# Nanobody variants against a glyoxalase-like protein

The target is a glyoxalase-like domain-containing protein from Candidatus Bathyarchaeota archaeon.

Target sequence: MSYRLSDNINIETPNLEEAVQFYSEVLGLRIAEMGNNWAKFDTGKLNLYISRGRTLGPITEFHVEDIEKAKNRLMEKGCTVVRWEGKGKPCYIRDPFGFVFNLWEV

Starting nanobody, numbered sequentially along the chain: QWQLVESGGGLVQAGGSLRLSCTASGFTVSDYGIGWYRQTAGNEREWVAFISVRGRKFYADSVKGRFTISRDNAKNTVYLQMNSLKPEDTAVYYCATDESIDDTNYEAKIYWGQGTPVTVSS

Here is the predicted structure of the unmutated complex.
Amino acid sequence: MSYRLSDNINIETPNLEEAVQFYSEVLGLRIAEMGNNWAKFDTGKLNLYISRGRTLGPITEFHVEDIEKAKNRLMEKGCTVVRWEGKGKPCYIRDPFGFVFNLWEV
Amino acid sequence: QWQLVESGGGLVQAGGSLRLSCTASGFTVSDYGIGWYRQTAGNEREWVAFISVRGRKFYADSVKGRFTISRDNAKNTVYLQMNSLKPEDTAVYYCATDESIDDTNYEAKIYWGQGTPVTVSS
């Protein structure tokens, strides 16, 4: 089972549009794409996403070949599932230290 | 049958203006955020502007003060008013939206128009 860190980081906020303005205008990050409930900033070093949701993050992302096996193994190792709605949607895992990351099947 | 159709591109001299249109069919444009992008040959698409469902407007630094995005709900159309055009604005311009209202997945499907070419001569 291989977990490969991606160059994507996500943060969630109920105040998406205001956060996008803050990160672009105050912090000077360049918007690369926007959707209905998210924005992507291309920082040249990593992709920072801001998504509409409850306040959560920063959320790192690991790519896996088999998300069901990866998720189950992490639960055996003391992680908990915070959000899981099936393939093609975020799979948020809280590690034993309280940090949240996303699993994404590739 | 979601579709976006761009129009209004053409040839214009530097310092001139163009207004691009993005007309939606199969969905109501005011229910979704709509973005404008542009692309030159051999390069990745570059984000230009976005109008959110709430009507808030965002612009790339390269076009701030020169471009204005707006929405006409009666015509189901989003516009990009491009003023003070520069040769560097030469590109094919695309509008885009994703179909997801409640999806926080930033890899959600994006619907693109066919593009409208803009050439700014020096």
């Amino acid at each position: 089972m291989s977990y490969r860190l991606s160059d994507n980081i996500n943060i969630e906020t109920p105040n998406l549009e205001e956060a996008v303005q803050f990160y672009s205008e105050v912090l000077g990050l360049r918007i690369a794409e926007m959707g209905n409930n998210w924005a992507k900033f291309d920082t040249g070093k990593l992709n920072l996403y801001i998504s509409r949701g409850r306040t959560l993050g920063p959320i790192t992302e690991f790519h896996v070949e088999d998300i069901e096996k990866a998720k189950n193994r992490l639960m055996e190792k003391g992680c908990t599932v915070v959000r899981w709605e099936g393939k093609g949607k975020p799979c948020y895992i809280r590690d034993p230290f309280g940090f949240v990351f996303n699993l994404w099947e590739v | 049958q979601w579709q976006l159709v761009e129009s209004g591109g053409g040839l214009v001299q530097a310092g001139g203006s163009l207004r691009l249109s993005c007309t939606a069919s199969g969905f109501t444009v005011s229910d979704y955020g709509i973005g404008w992008y542009r692309q030159t040959a051999g390069n990745e698409r570059e984000w230009v502007a976005f109008i959110s469902v709430r009507g808030r407007k965002f612009y790339a630094d390269s076009v701030k003060g020169r471009f204005t995005i707006s929405r006409d709900n009666a015509k189901n159309t989003v516009y990009l008013q491009m003023n003070s055009l520069k040769p560097e604005d030469t590109a094919v311009y695309y509008c885009a939206t994703d179909e997801s209202i409640d999806d926080t997945n930033y890899e959600a499907k994006i619907y693109w128009g066919q593009g409208t070419p803009v050439t700014v001569s020096s």

Every structure and outcome here comes from a model's prediction of the interface, and none from an experiment.

## F58→L and I110→V

In the starting nanobody, our first parent, F58 in CDR2 lies against target E17, V20 and M34, while I110 in CDR3 rests on target W38. With both side chains made smaller, the design ranks far lower. The model cannot place it reliably. Lost hydrophobic packing is a plausible cause, though either replacement could be responsible.

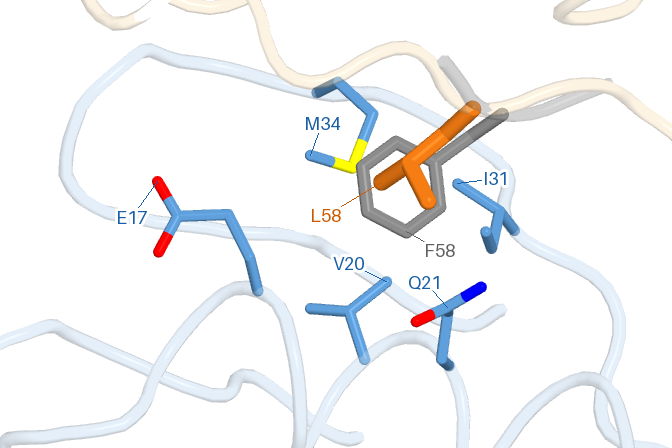
F58→L near target E17, V20 and M34, with the old side chain gray, the new one orange and target residues blue. The close-ups each come from a single predicted structure, whose polar contacts are dashed; the text goes by what most predictions agree on, which may be fewer bonds.

## I110→L

This time I110, on target W38, changes alone to its isomer leucine. The modelled interaction gets stronger, and this design becomes the parent. L110 keeps the tryptophan contact and also reaches target E33, probably because branching farther from the backbone fits this surface better.

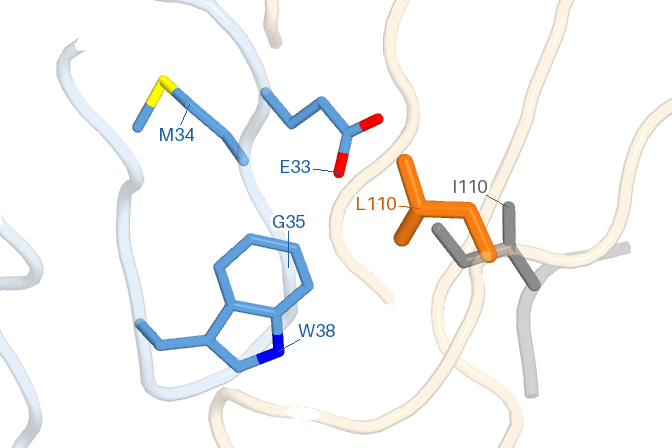
I110→L beside target E33 and W38.

## F50→L

Leucine replaces F50, a CDR2 ring sitting on target M34. By the model, the design is far less likely to bind. L50 still meets target M34 and G35, but binder Y106 loses its contact with target W38. The ring may help set how the whole nanobody sits.

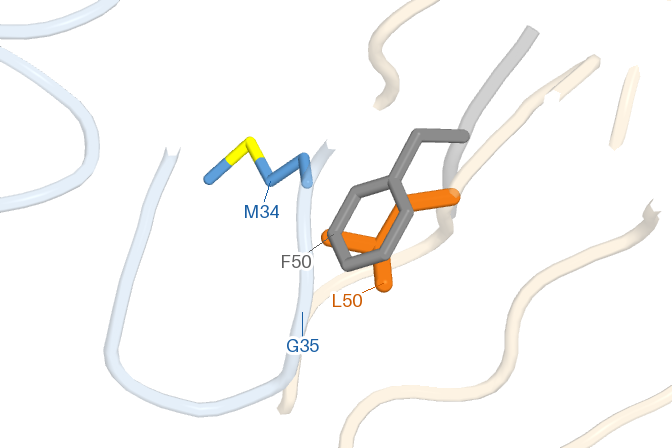
F50→L with target M34 and G35.

## G33→A and N105→S

The backbone of G33 in CDR1 hydrogen-bonds to target N36, and N105 in CDR3 bonds to the backbone of target G88. Replacing both leaves the ranking about level, so the parent stays. A33 preserves its backbone bond, while S105 settles against target P90, which may offset the lost bond to G88.

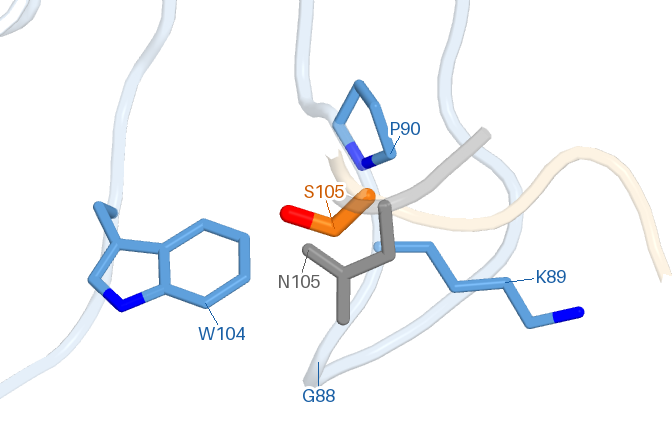
N105→S near target G88, K89 and P90.

## D31→E and A108→P

D31 in CDR1 has no consistent partner, and A108 in CDR3 only grazes target W38. The design ranks much like the parent and is not kept. E31 and P108 remain just as peripheral, which probably explains the tolerance despite some shifted contacts elsewhere.

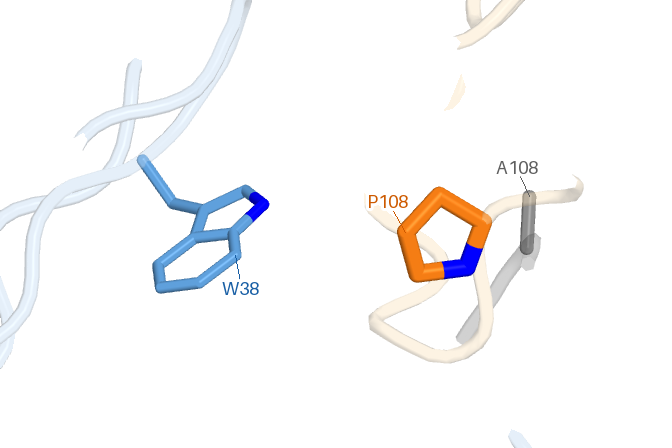
A108→P near target W38, with the old binder laid onto the new pose.

## F50→I and T97→N

Isoleucine replaces F50 over target M34, and asparagine replaces T97, a CDR3 residue that brushes target N36. The ranking is far worse, and no dependable binding arrangement emerges. As with leucine at 50, I suspect the missing ring, although T97→N could contribute.

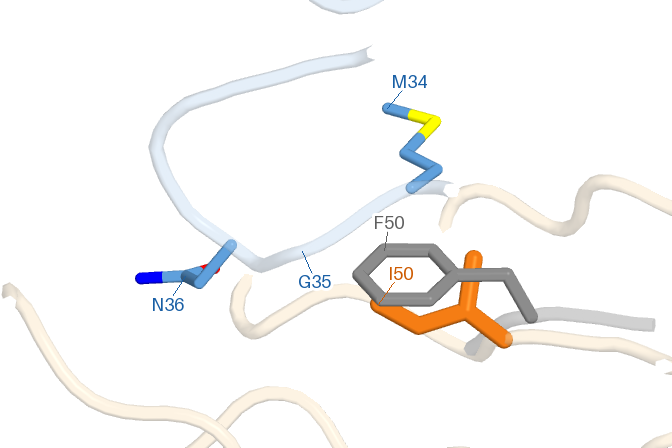
F50→I beside target M34, G35 and N36.

## D98→L and E107→L

Two CDR3 acids become leucines. D98 lies against target G35 and N36 and hydrogen-bonds to W38; E107 rests on target W104, near the like charge of E61. The modelled interaction gets weaker.

L107 keeps the W104 contact, and L98 touches W38 without a hydrogen bond. Target N36 trades its bond with binder G33 for one with V53, and binder R54 loses its salt bridge to target E17. Disturbing this polar network probably costs more than removing the repulsion saves.

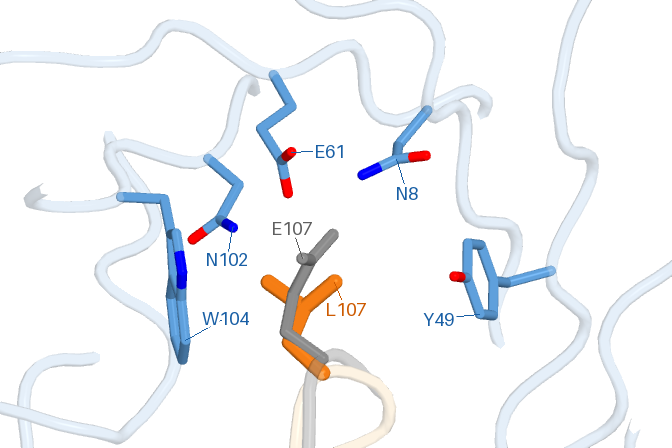
E107→L among target N8, E61 and W104.

## D98→V and S100→L

Here D98, with its bond to target W38, becomes valine, and nearby S100, whose backbone bonds to target N36, becomes leucine. This design ranks far lower. The model finds no convincing placement, perhaps because two hydrophobic side chains suit the polar groups around N36 poorly.

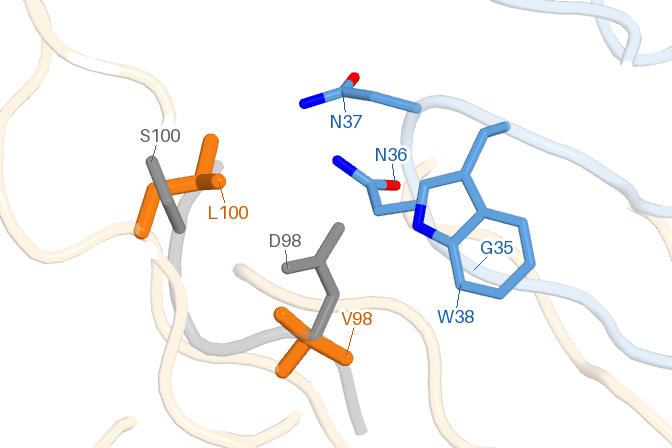
D98→V and S100→L along target G35, N36, N37 and W38.

## G33→N

G33, which holds target N36 through its backbone, gains an amide side chain. Binding becomes less likely, by the model. N33 adds hydrogen bonds to the backbone of target G35 and N36, but binder W47 and F58 both come off target M34. The extra bulk seems to buy polar contacts at the expense of hydrophobic packing.

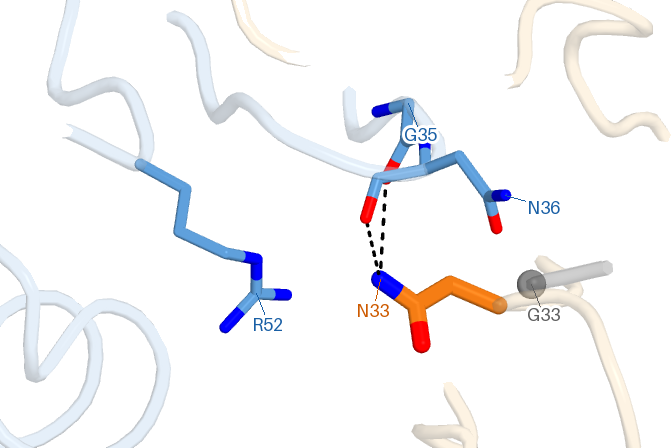
G33→N near target G35, N36 and R52.

## S52→H

Histidine replaces S52, a small CDR2 residue hydrogen-bonded to target E17. The modelled interaction gets much weaker. H52 still bonds to E17 and adds a bond to target R52, so the contacts do not explain the drop. Crowding is one possibility.

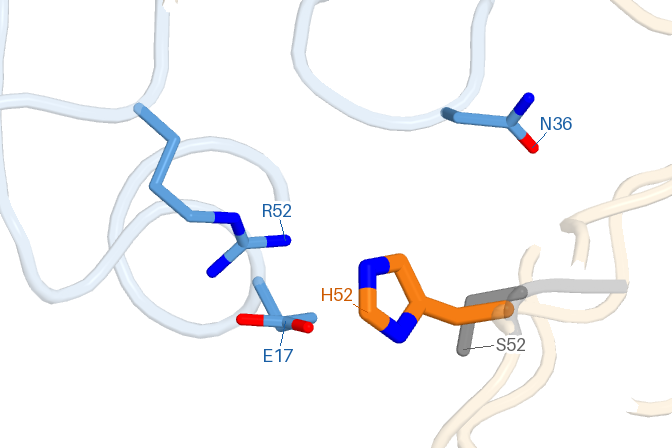
S52→H with target E17, N36 and R52.

## R56→K

R56 in CDR2 lies along target E17 and hydrogen-bonds to Q21. With lysine there, the ranking hardly moves and the parent stays. K56 makes the same contacts, suggesting that either long, positive side chain serves.

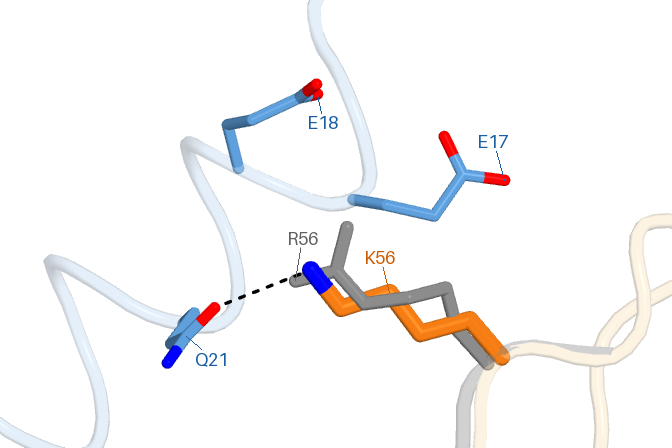
R56→K beside target E17, E18 and Q21.

## D98→I

Isoleucine alone now replaces D98, the partner of target G35, N36 and W38. The design ranks far worse and cannot be placed with confidence, so a change at 98 is enough to upset the prediction. The lost hydrogen bonding probably matters, and branching next to the backbone, shared with valine, may add strain.

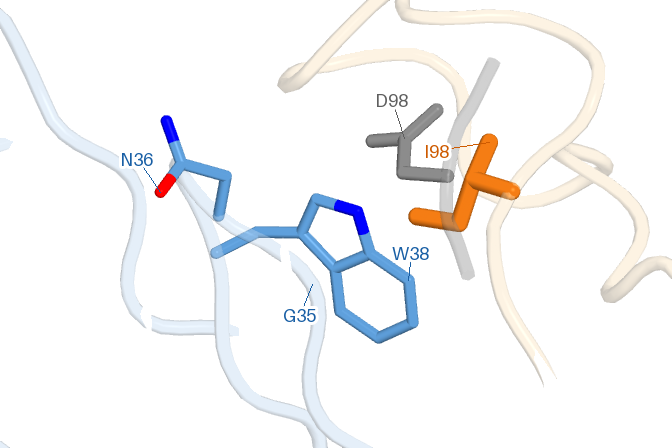
D98→I near target G35, N36 and W38.

## R56→A and F58→H

In the parent, R56 contacts target E17 and Q21, while F58 spans target E17, V20, Q21 and M34. The double replacement ranks lower. A56 has no lasting contact and H58 keeps only M34. Both let go of the target helix, and new contacts elsewhere apparently do not compensate.

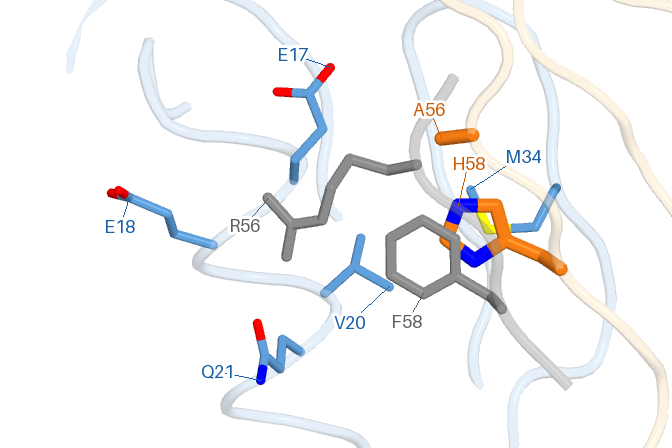
R56→A and F58→H with target E17, V20, Q21 and M34.

## D102→G and E107→Q

In CDR3, D102 only skims target N37, while E107 sits on target W104 close to the acidic E61. With both acids replaced, the design ranks higher and becomes the parent.

G102 stays marginal, whereas Q107 keeps W104 and hydrogen-bonds to target N8 and E61. Turning a repulsive carboxylate into a hydrogen-bond donor is the likeliest explanation, though glycine may also ease the loop's conformation.

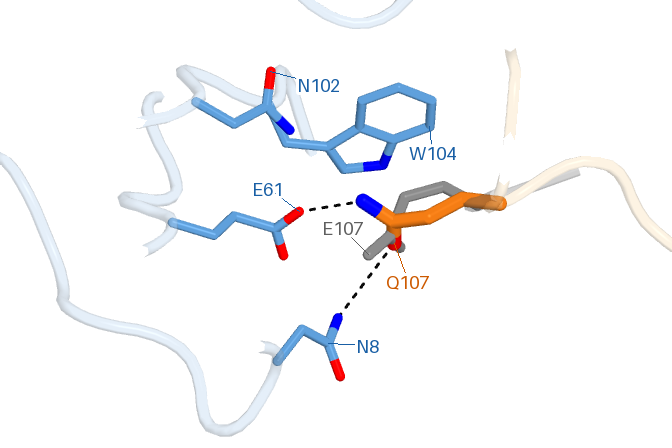
E107→Q among target N8, E61 and W104.

## E99→R and Q107→H

E99 in CDR3, in glancing contact with target N36, becomes arginine. Q107, which engages target N8, E61 and W104, becomes histidine. The modelled interaction gets stronger, and both replacements pass into the parent.

H107 hydrogen-bonds to E61 and lies against both E61 and W104, while R99 has no regular partner. Binder T104 gains contacts with target S51 and R52, and binder S52 bonds to target E17. The ring may seat the loop better, but an indirect effect of R99 cannot be excluded.

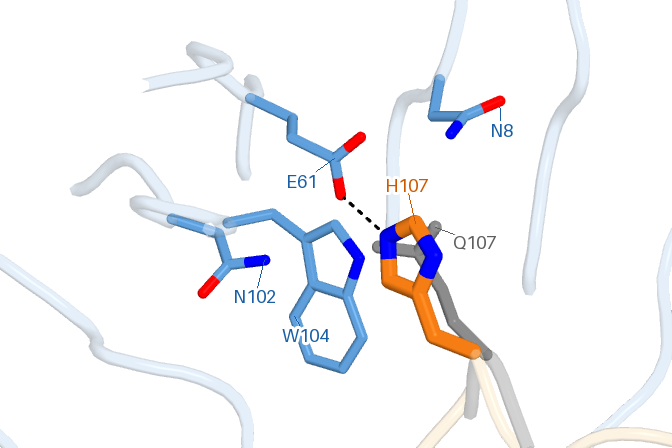
Q107→H beside target N8, E61 and W104.

## S52→R and R56→L

Binder S52 hydrogen-bonds to target E17, and binder R56 runs along E17 to bond with Q21. After these replacements, the model rates binding much less likely.

The new arginine forms a salt bridge with E17 but approaches the positive charge of target R52. L56 loses the Q21 bond, and binder R54 loses its own bridge to E17. As with histidine, a large residue at 52 may disrupt its neighbours, although leucine could share the blame.

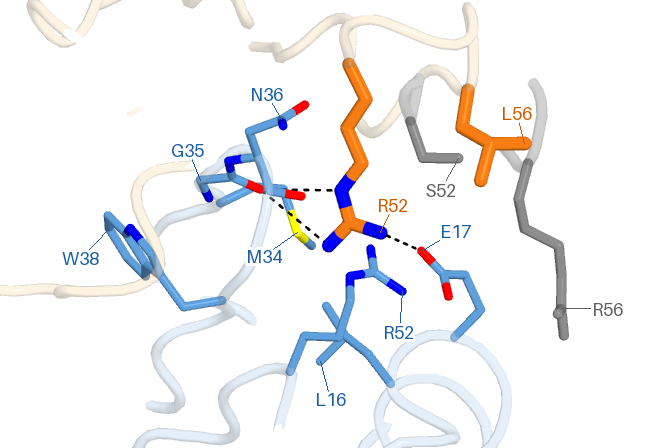
S52→R and R56→L near target E17, G35, N36 and R52.

## D31→Q and Y32→F

In CDR1, D31 now brushes target N36 and Y32 leans on it. The design ranks about even with the parent, which is retained. Q31 and F32 reproduce those contacts, so the tyrosine hydroxyl looks dispensable. The contacts recently gained by binder S52 and T104 disappear without evident cost.

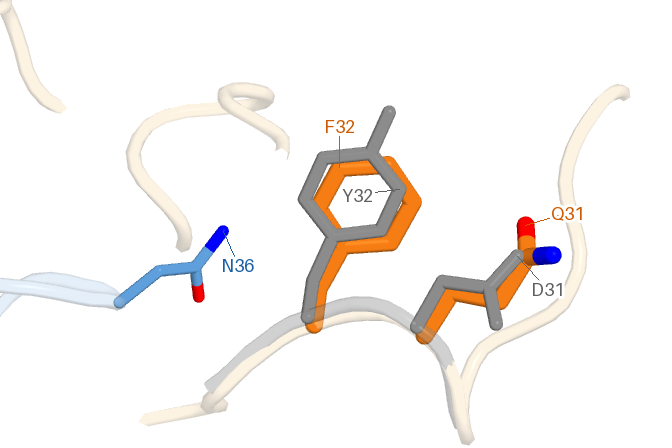
D31→Q and Y32→F beside target N36.

## Y32→A and L110→N

Alanine removes the Y32 ring from target N36, and asparagine replaces L110 on target E33 and W38. The modelled interaction is essentially unchanged, and neither replacement is kept. A32 scarcely reaches N36, but N110 hydrogen-bonds to target E33 and the backbone of M34. These bonds may balance the lost packing, including that of binder Y106 on W38.

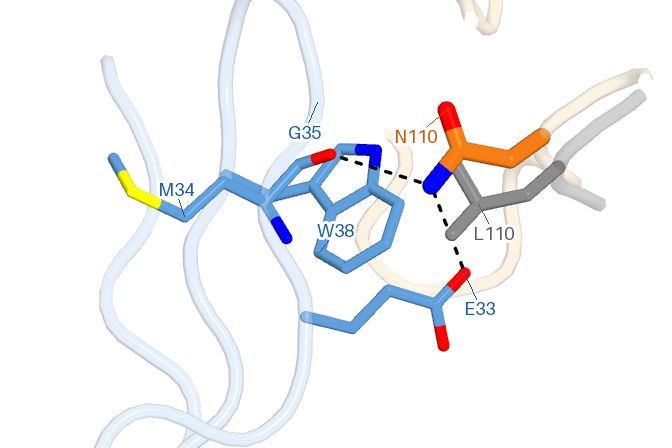
L110→N with target E33, M34 and W38.

## D103→S

D103 in CDR3 bonds through its backbone to target N37 and forms a salt bridge with target K89, but also lies near the acidic E85. Serine ranks about the same, so the parent stands. S103 makes only faint contact with all three; attraction and repulsion may have been removed in similar measure.

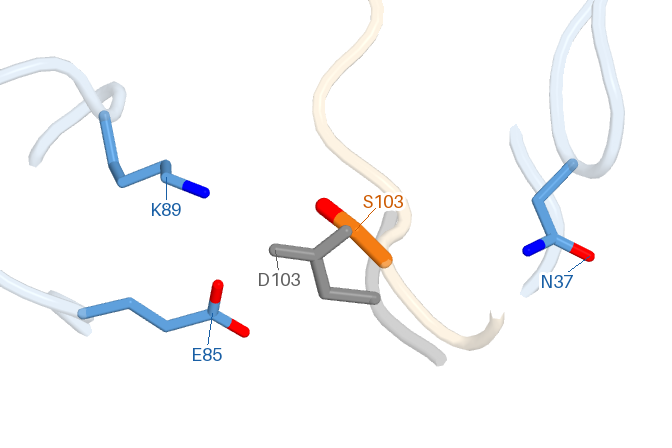
D103→S near target N37, E85 and K89.

## The design with E99→R, D102→G, E107→H and I110→L

The best design overall carries these four CDR3 replacements. It ranks far higher than the start, and its interface is predicted with confidence.

Final sequence: QWQLVESGGGLVQAGGSLRLSCTASGFTVSDYGIGWYRQTAGNEREWVAFISVRGRKFYADSVKGRFTISRDNAKNTVYLQMNSLKPEDTAVYYCATDRSIGDTNYHAKLYWGQGTPVTVSS

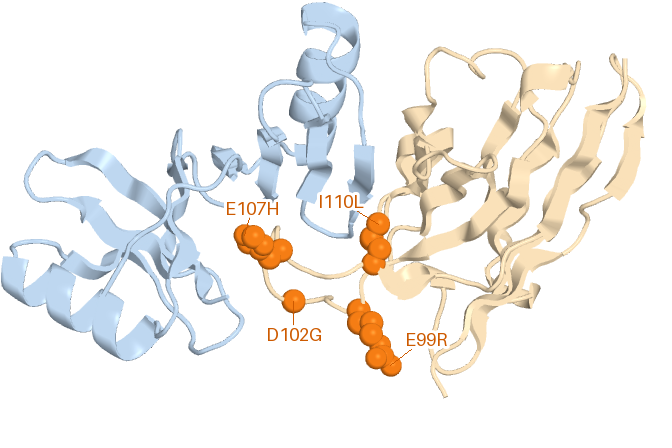
The whole final complex, with the target pale blue, the binder pale orange and side chains that differ from the start as orange spheres.

## What this target wants from a binder

The predictions favor aromatic cover for target M34, supplied by binder F50, F58 and framework W47, with framework Y37 bonding to its backbone. The evidence is clearest for F50, since F58 changes only in pairs and the framework residues are untested. At the target helix bearing E17 and Q21, they favor a small polar residue at binder 52 and a long hydrogen-bond donor, arginine or lysine, at 56.

Around target N36 and W38, the model prefers aspartate at binder 98 and glycine or alanine at 33. Leucine beats isoleucine at 110, where asparagine also appears tolerable. Facing target E61 and W104, binder 107 does best as a hydrogen-bond donor that can also pack, such as histidine or glutamine, though each arrives with a second replacement. Binder positions 31, 32, 103, 105 and 108 accept the changes tried.

The predictions argue against aliphatic replacements at 50 or 98, bulk at 33 or 52, and probably an acid facing target E61. They also suggest that an added hydrogen bond or salt bridge is of little use when it displaces the contacts around it.